Biochemist: The target is an ESX-1 secretion-associated protein from Amycolatopsis: MSGPFDPLDSSGSGYEVYPEALRRATEDVFRAAGRVRDFANVDIEGLRLNVHDVGMLGEEAGIIEAFNGMIAELQAKSTRGFDRLIKLGDAMDKAADFYDAQDEEYYKRLRDLEKDEG

The starting design is a 68-residue minibinder: ESDSEKLQKQFLKVGKAIKEGKSLKEIEKMFKKVRKLAINAGYSPEVVDKILKRLWEILEFLDEVEKQ

Here is the predicted structure of the unmutated complex.
């Protein structure tokens, strides 16, 4: 598993970031976001109770409501996790765009130096 | 206070704990109480354990996501 990346939290120098590795990590972050959304849409929603599962009796209706309220909090937690991962992935992608622009200039300089030495 | 009402209150407590971001250790204790109350209210231990296991697995995953 790739370690966490936070290019916006960098406070100084010393980090070396390769754009291709950053884009692969970005893909992993978006994949994780997809897993979170799948839990919310399939696993968490599949846990909700309905009147056909438990019958419609007074006390059982109260249990259904309380249980589904708890499930709603799980879905809210999933939504926050999804939103956070999307924002992280977007920031990583923008950072990769920045480094790609600098790499293009760097490789052009390397080619110019090699031609002069040849 | 009936066993059903105790169970309902415990479900609400768990929901609040999830909303407030309580630790997995705190919520695990609450799940143990949910199990006891659900069995006292007449629910099958097998069904209760299956539901709580899936809830716990999902909660663990979501907690790991938030730590990123």
């Amino acid at each position: 598993m790739s370690g966490p990346f936070d290019p916006l939290d960098s406070s100084g120098s010393g980090y070396e970031v390769y754009p291709e590795a950053l884009r692969r990590a970005t893909e992993d972050v978006f994949r994780a976001a997809g897993r979170v959304r799948d839990f919310a849409n399939v696993d968490i929603e599949g846990l909700r109770l309905n009147v056909h599962d438990v019958g419609m009796l007074g006390e059982e209706a109260g249990i259904i409501e309380a249980f589904n309220g708890m499930i709603a909090e799980l879905q809210a937690k999933s939504t926050r996790g999804f939103d956070r991962l999307i924002k992280l992935g977007d920031a990583m992608d923008k950072a990769a765009d920045f480094y790609d622009a600098q790499d293009e200039e760097y490789y052009k300089r390397l080619r110019d130096l090699e031609k002069d030495e040849g | 206070e009936s066993d059903s009402e105790k169970l309902q209150k415990q479900f609400l407590k768990v929901g609040k704990a999830i909303k407030e971001g309580k630790s997995l250790k705190e919520i695990e204790k609450m799940f143990k109480k949910v199990r006891k109350l659900a069995i006292n209210a007449g629910y099958s231990p097998e069904v209760v354990d299956k539901i709580l296991k899936r809830l716990w697995e999902i909660l663990e995953f979501l907690d790991e996501v938030e730590k990123q």

How does it sit?

Structural biologist: Its first and third helices lie against the target's helices. Helix 1 covers target residues G62 to K77, while helix 3 reaches F39, L47, L74 and L85, with salt bridges to D43 and K77. All structures and outcomes here are computed predictions, and real binding may differ.

Biochemist: What happens with F11->R, R54->M, E66->D and K67->R? Binder F11 lies against target A66, F67 and M70, R54 and E66 make those salt bridges, and K67 has no lasting contact.

Structural biologist: Predicted binding is greatly reduced, and no reliable pose emerges. Putting charge into a hydrophobic patch and disturbing both bridges could each contribute.

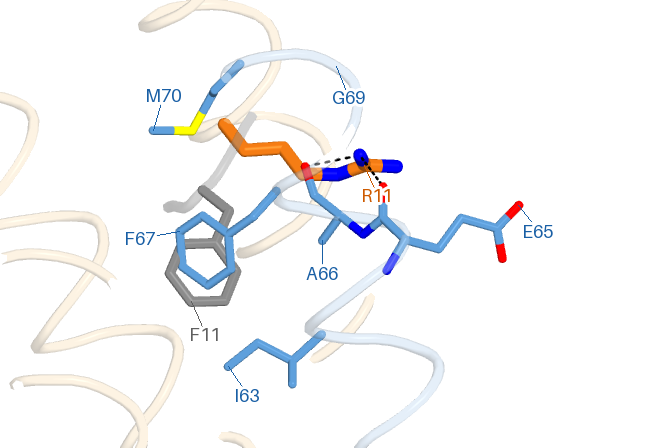
F11->R near target A66, F67 and M70, with the old side chain gray, the new one orange and target residues blue. Here and below, any dashes link polar atoms that lie close in one sampled model; only those that persist from model to model count as bonds in the text.

Biochemist: And I51->T with F61->E? I51 touches target F67, and F61 covers R35, V36 and F39.

Structural biologist: This design underperforms in silico. T51 still meets F67 and E61 pairs with target R35, but binder E66 loses its hydrogen bond to the R84 backbone. Threonine may be too polar beside F67, though neither mutation is isolated.

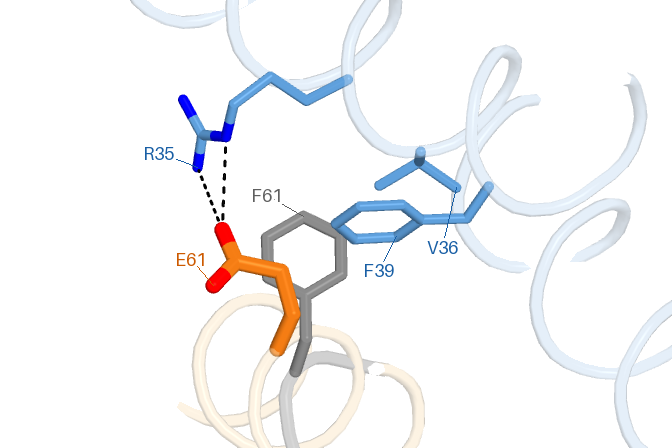
F61->E beside target R35, V36 and F39.

Biochemist: What about Q8->D and D63->Y? Q8 rests on target G62, I63 and A66, while binder D63 grazes K77.

Structural biologist: They greatly reduce predicted binding, leaving the placement uncertain. Aspartate may be poorly tolerated against that largely nonpolar surface.

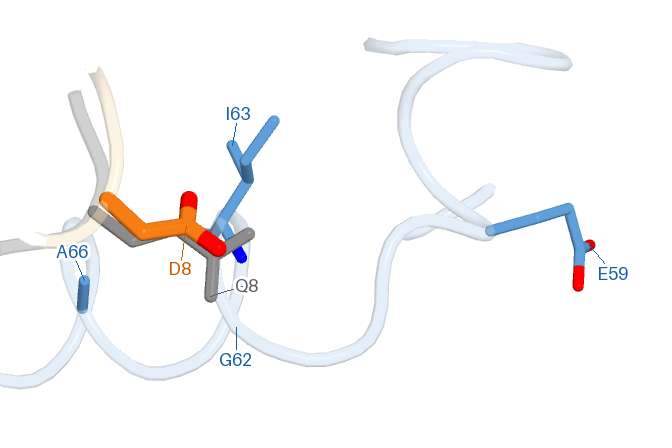
Q8->D near target G62, I63 and A66.

Biochemist: Take G15->A, I18->Y, V65->A and E66->K. G15 brushes target M70 and E73, I18 meets E73, L74 and K77, V65 meets V36, G81 and L85, and E66 pairs with K77.

Structural biologist: The design badly underperforms in silico, without a dependable pose. Lysine could repel target K77, and the other changes may spoil the fit.

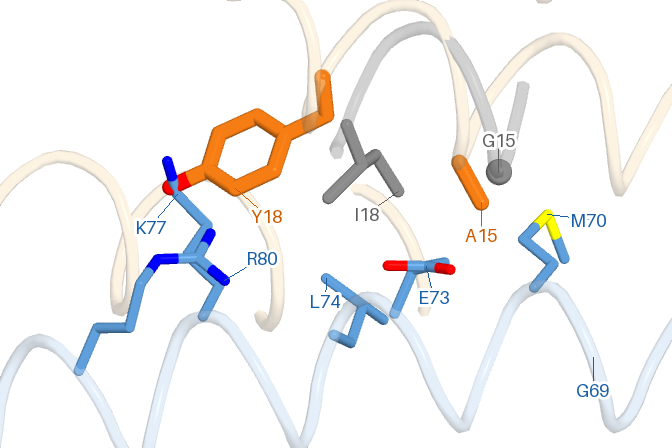
I18->Y and G15->A, laid onto the parent's pose, near target M70, E73 and L74.

Biochemist: How about S2->N, F11->H, K19->E and L55->A? S2 is free, F11 occupies its hydrophobic patch, K19 touches target E73, and L55 touches L47.

Structural biologist: Predicted binding is much reduced, and the complex is poorly defined. Plausibly, hydrophobic contact is lost at 11 and 55, while E19 faces a like charge.

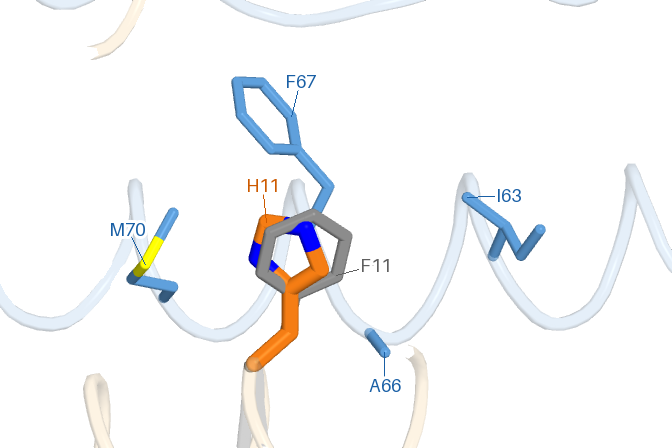
F11->H, laid onto the parent's pose, near target A66, F67 and M70.

Biochemist: And Y43->H, L59->M, L62->Q and Q68->H? Y43 skims target I63, L59 contacts L74, L62 contacts K77 and S78, and Q68 skims R84.

Structural biologist: It underperforms in silico. H43 hydrogen-bonds to target M56 and Q62 to L74 and S78, while M59 keeps L74 and E66 loses its bond to R84. The new bonds may not repay the cost of burying polar groups.

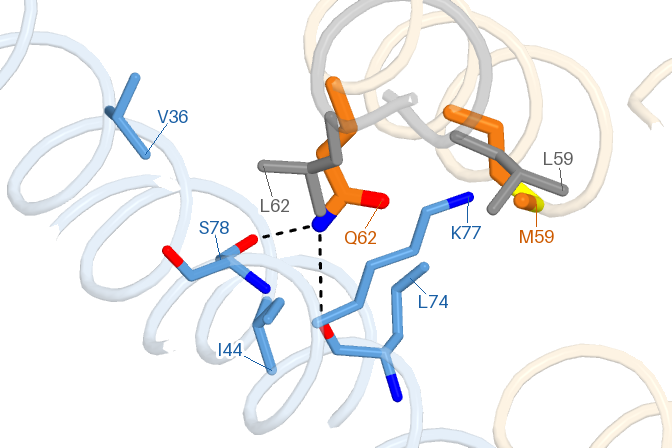
L62->Q and L59->M near target L74, K77 and S78.

Biochemist: What of L7->F, K19->R, F61->H and E66->F? The old residues meet target I63, E73, the R35 to F39 patch and K77, respectively.

Structural biologist: Predicted binding is sharply reduced, with no trustworthy arrangement. Phenylalanine cannot keep the K77 salt bridge, which is one possible cause.

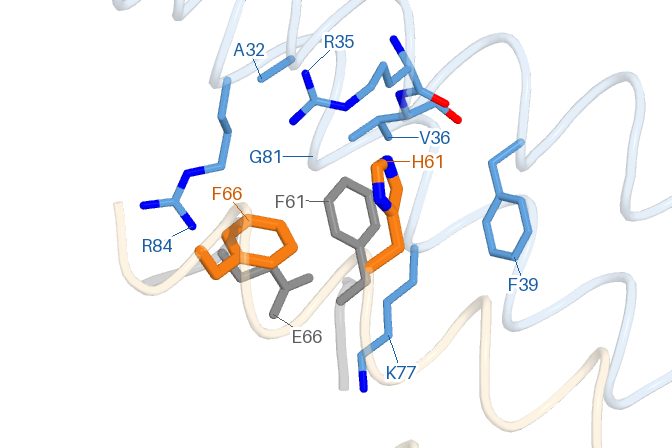
F61->H and E66->F near target R35, F39, K77 and R84.

Biochemist: Consider S4->A, Q8->A, K19->R and F61->E. S4 grazes target I63, Q8 covers G62, I63 and A66, K19 touches E73, and F61 lies along R35, V36 and F39.

Structural biologist: Predicted binding is improved, and this becomes the parent. R19 and E61 form salt bridges with target E73 and R35. A8 keeps G62 and I63, and binder E5, F11 and Y43 gain contacts with target A61, I63 and the V54 backbone. Small alanines may let helix 1 settle closer. R19 and E61 also appeared in underperforming designs, so the credit belongs to the combination.

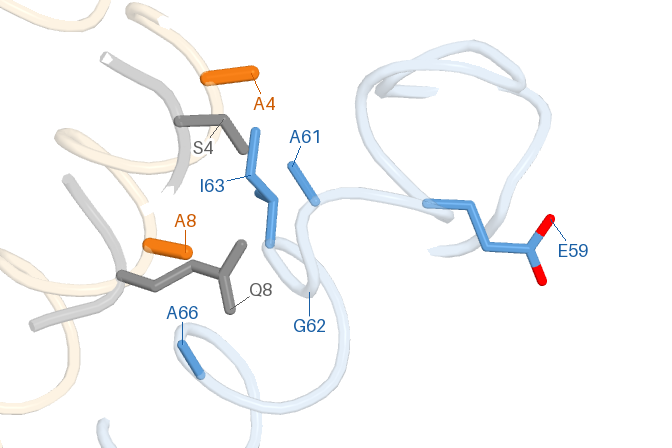
Q8->A and S4->A near target A61, G62 and I63.

Biochemist: What do L12->R and K33->R do? L12 touches target A66, and K33, on helix 2, has no regular partner.

Structural biologist: Predicted binding is essentially unchanged, so the parent stays. R12 still touches A66, presumably with its charged tip in solvent, and R33 remains free.

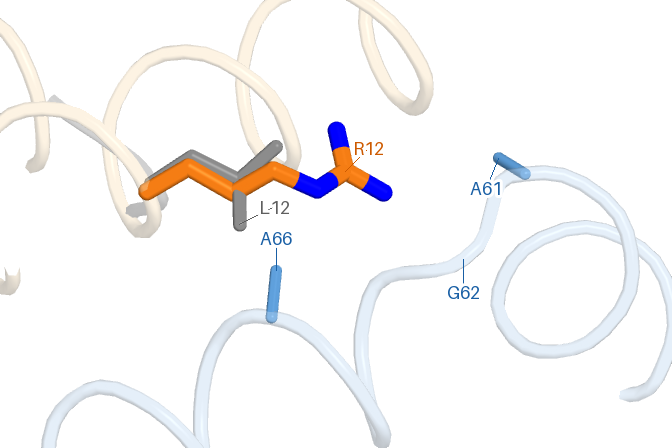
L12->R near target A66.

Biochemist: And F11->M with Q68->E? F11 now spans target I63, A66, F67 and M70, while Q68 brushes R84 and L85.

Structural biologist: The pair underperforms in silico. M11 keeps all those partners, but E68 has none, and binder A8 and I58 lose target G62 and L74. A flexible chain may fill the patch less well than a ring.

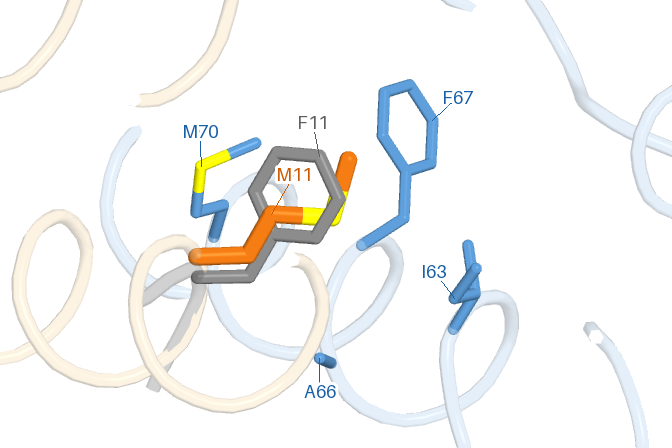
F11->M against target I63, A66, F67 and M70.

Biochemist: How do Y43->W and L62->F fare? Y43 touches target V54 and I63 and bonds to the V54 backbone, and L62 sits among V36, K77 and S78.

Structural biologist: Predicted binding is heavily reduced, and the binder has no convincing placement. Both replacements are bulkier, so crowding seems likely.

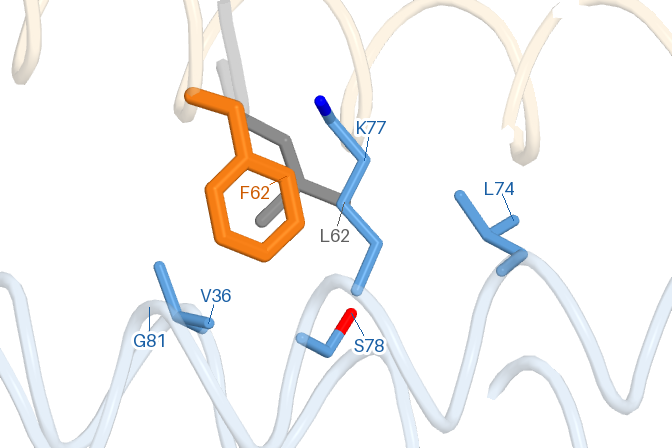
L62->F near target V36, K77 and S78.

Biochemist: What about I18->H and I58->N? I18 contacts target E73, L74 and K77, and I58 contacts F39, I44 and L74.

Structural biologist: That design severely underperforms in silico, with its pose unresolved. Polar replacements probably weaken the hydrophobic cover around L74.

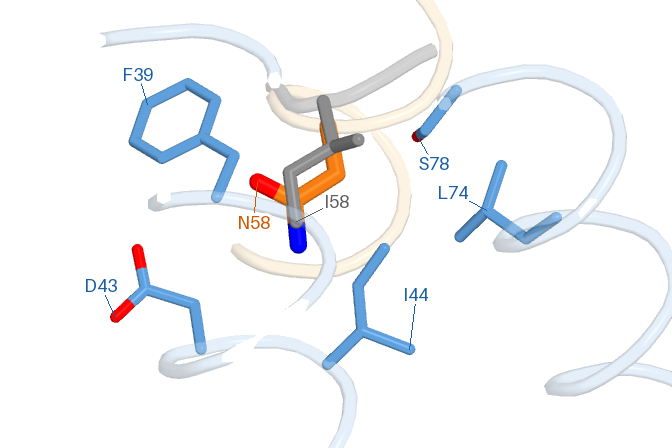
I58->N, laid onto the parent's pose, near target F39, I44 and L74.

Biochemist: And V47->K with L55->I? Binder V47 has no stable contact, and L55 leans on target L47.

Structural biologist: Predicted binding is greatly improved, making this the parent. I55 meets target F67, I71 and L74, while binder I58 shifts from I44 to V36 and Q68 reaches L88. Isoleucine's branching may fit that hydrophobic cluster better, although K47, still without a partner, could help indirectly.

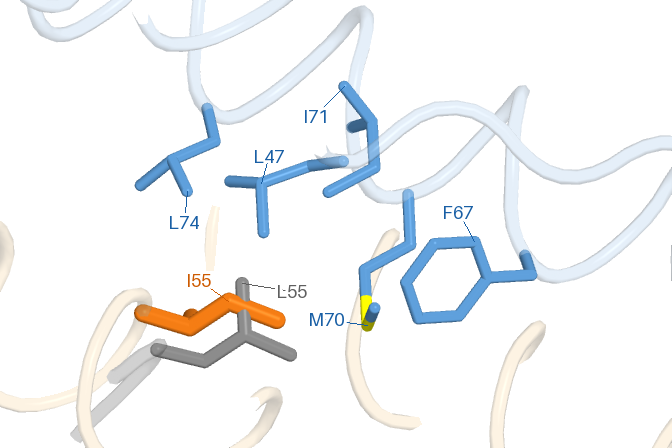
L55->I among target L47, F67, I71 and L74.

Biochemist: What follows from A8->K and Y43->F? A8 nestles against target G62 and I63, and Y43 bonds to the V54 backbone.

Structural biologist: Predicted binding is greatly reduced. K8 loses I63, and F43 touches V54 and L57 without the hydrogen bond. Either the added bulk or the missing hydroxyl could matter.

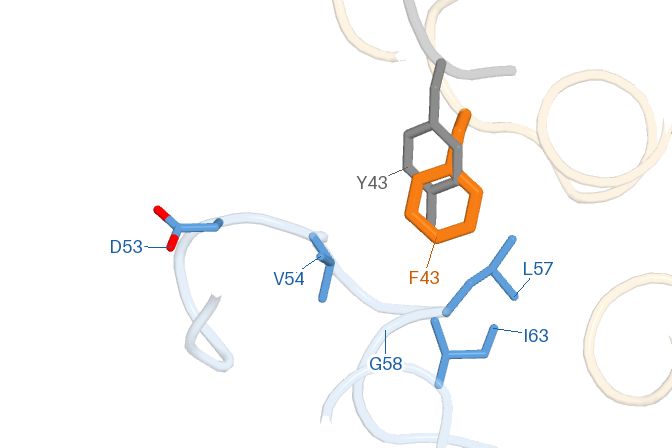
Y43->F near target V54, L57 and I63.

Biochemist: And A8->S with F11->Q? Both old residues touch target I63, with A8 also on G62 and F11 on A66, F67 and M70.

Structural biologist: This underperforms by a wide margin in silico. Both new residues hydrogen-bond to the target backbone, but Q11 loses M70 and binder I55 loses L74. Polar bonds seem a poor substitute for nonpolar contact here.

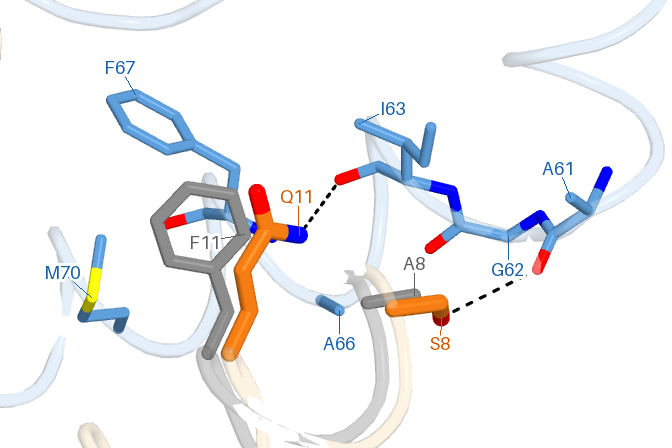
F11->Q and A8->S near target G62, I63, F67 and M70.

Biochemist: Take A8->L, R54->Q, I58->N and E66->R. A8 meets target G62 and I63, R54 meets L47, I58 meets V36, F39 and L74, and E66 pairs with K77.

Structural biologist: Predicted binding is far reduced, and no pose is credible. Crowding at 8, buried polarity at 58 and charge reversal at 66 are all candidates.

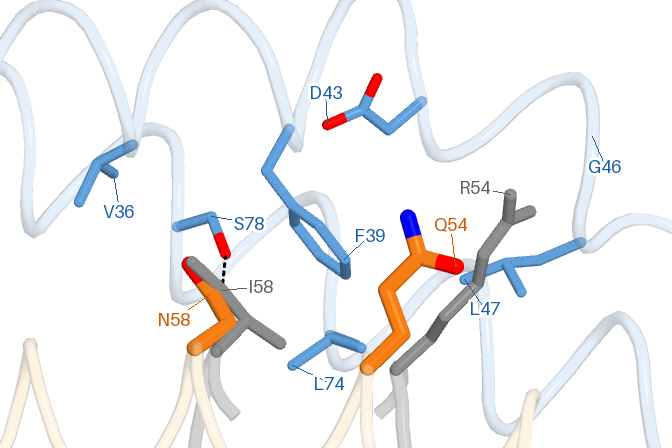
I58->N and R54->Q near target F39, L47 and L74.

Biochemist: How about A4->K, L7->E, A8->S and I51->F? The first three lie around target I63, and I51 touches F67.

Structural biologist: The design strongly underperforms in silico, with no clear binding geometry. Polar groups may suit I63 poorly, and F51 may crowd F67.

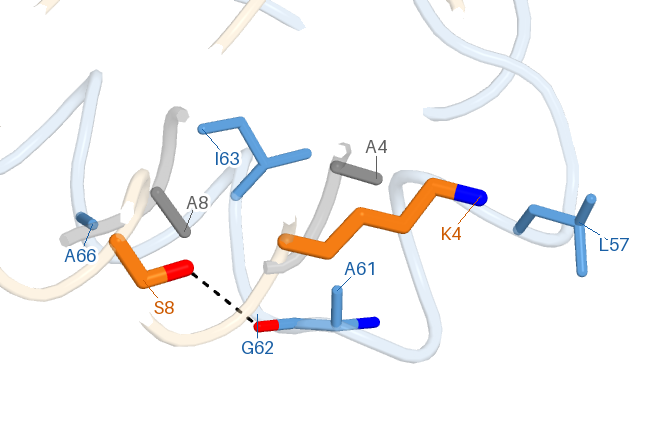
A8->S and A4->K near target A61, G62 and I63.

Biochemist: And L59->F, E61->A, L62->Y and V65->P? L59 touches target L74, E61 pairs with R35, L62 meets V36, K77 and S78, and V65 meets G81, R84 and L85.

Structural biologist: Predicted binding is drastically reduced, without a settled pose. Alanine gives up the salt bridge, the rings may clash, and proline probably disrupts helix 3.

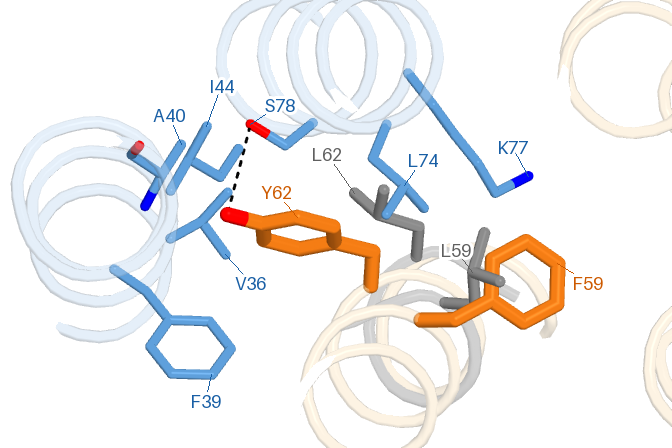
L62->Y and L59->F near target V36, L74 and S78.

Biochemist: Which design is best overall?

Structural biologist: The one carrying S4->A, Q8->A, K19->R, V47->K, L55->I and F61->E, which far outperforms the start in silico and has a confidently predicted interface: ESDAEKLAKQFLKVGKAIREGKSLKEIEKMFKKVRKLAINAGYSPEKVDKILKRIWEILEELDEVEKQ

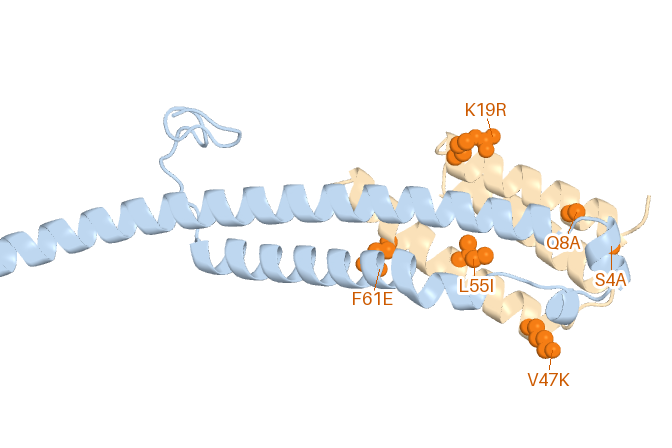
The final complex, with the target pale blue, the binder pale orange and side chains that differ from the start as orange spheres.

Biochemist: What does this target want from a binder?

Structural biologist: The predictions favor a closely fitted hydrophobic center: binder F11 over target I63, F67 and M70, with aliphatic residues at 18, 51, 55, 58, 59, 62 and 65 covering the surface around F67, L74, V36 and L85. They favor small alanine at 8 and a tyrosine at 43 that bonds to the target's V54 backbone. At the rim, binder R19, E61 and E66 complement target E73, R35 and K77, while positions 12 and 33 tolerate arginine.

They disfavor polar residues in the center, bulk at 8 or 62, losing glutamate at 66, and proline within helix 3. Because the mutations came in groups, these preferences are inferred from combinations.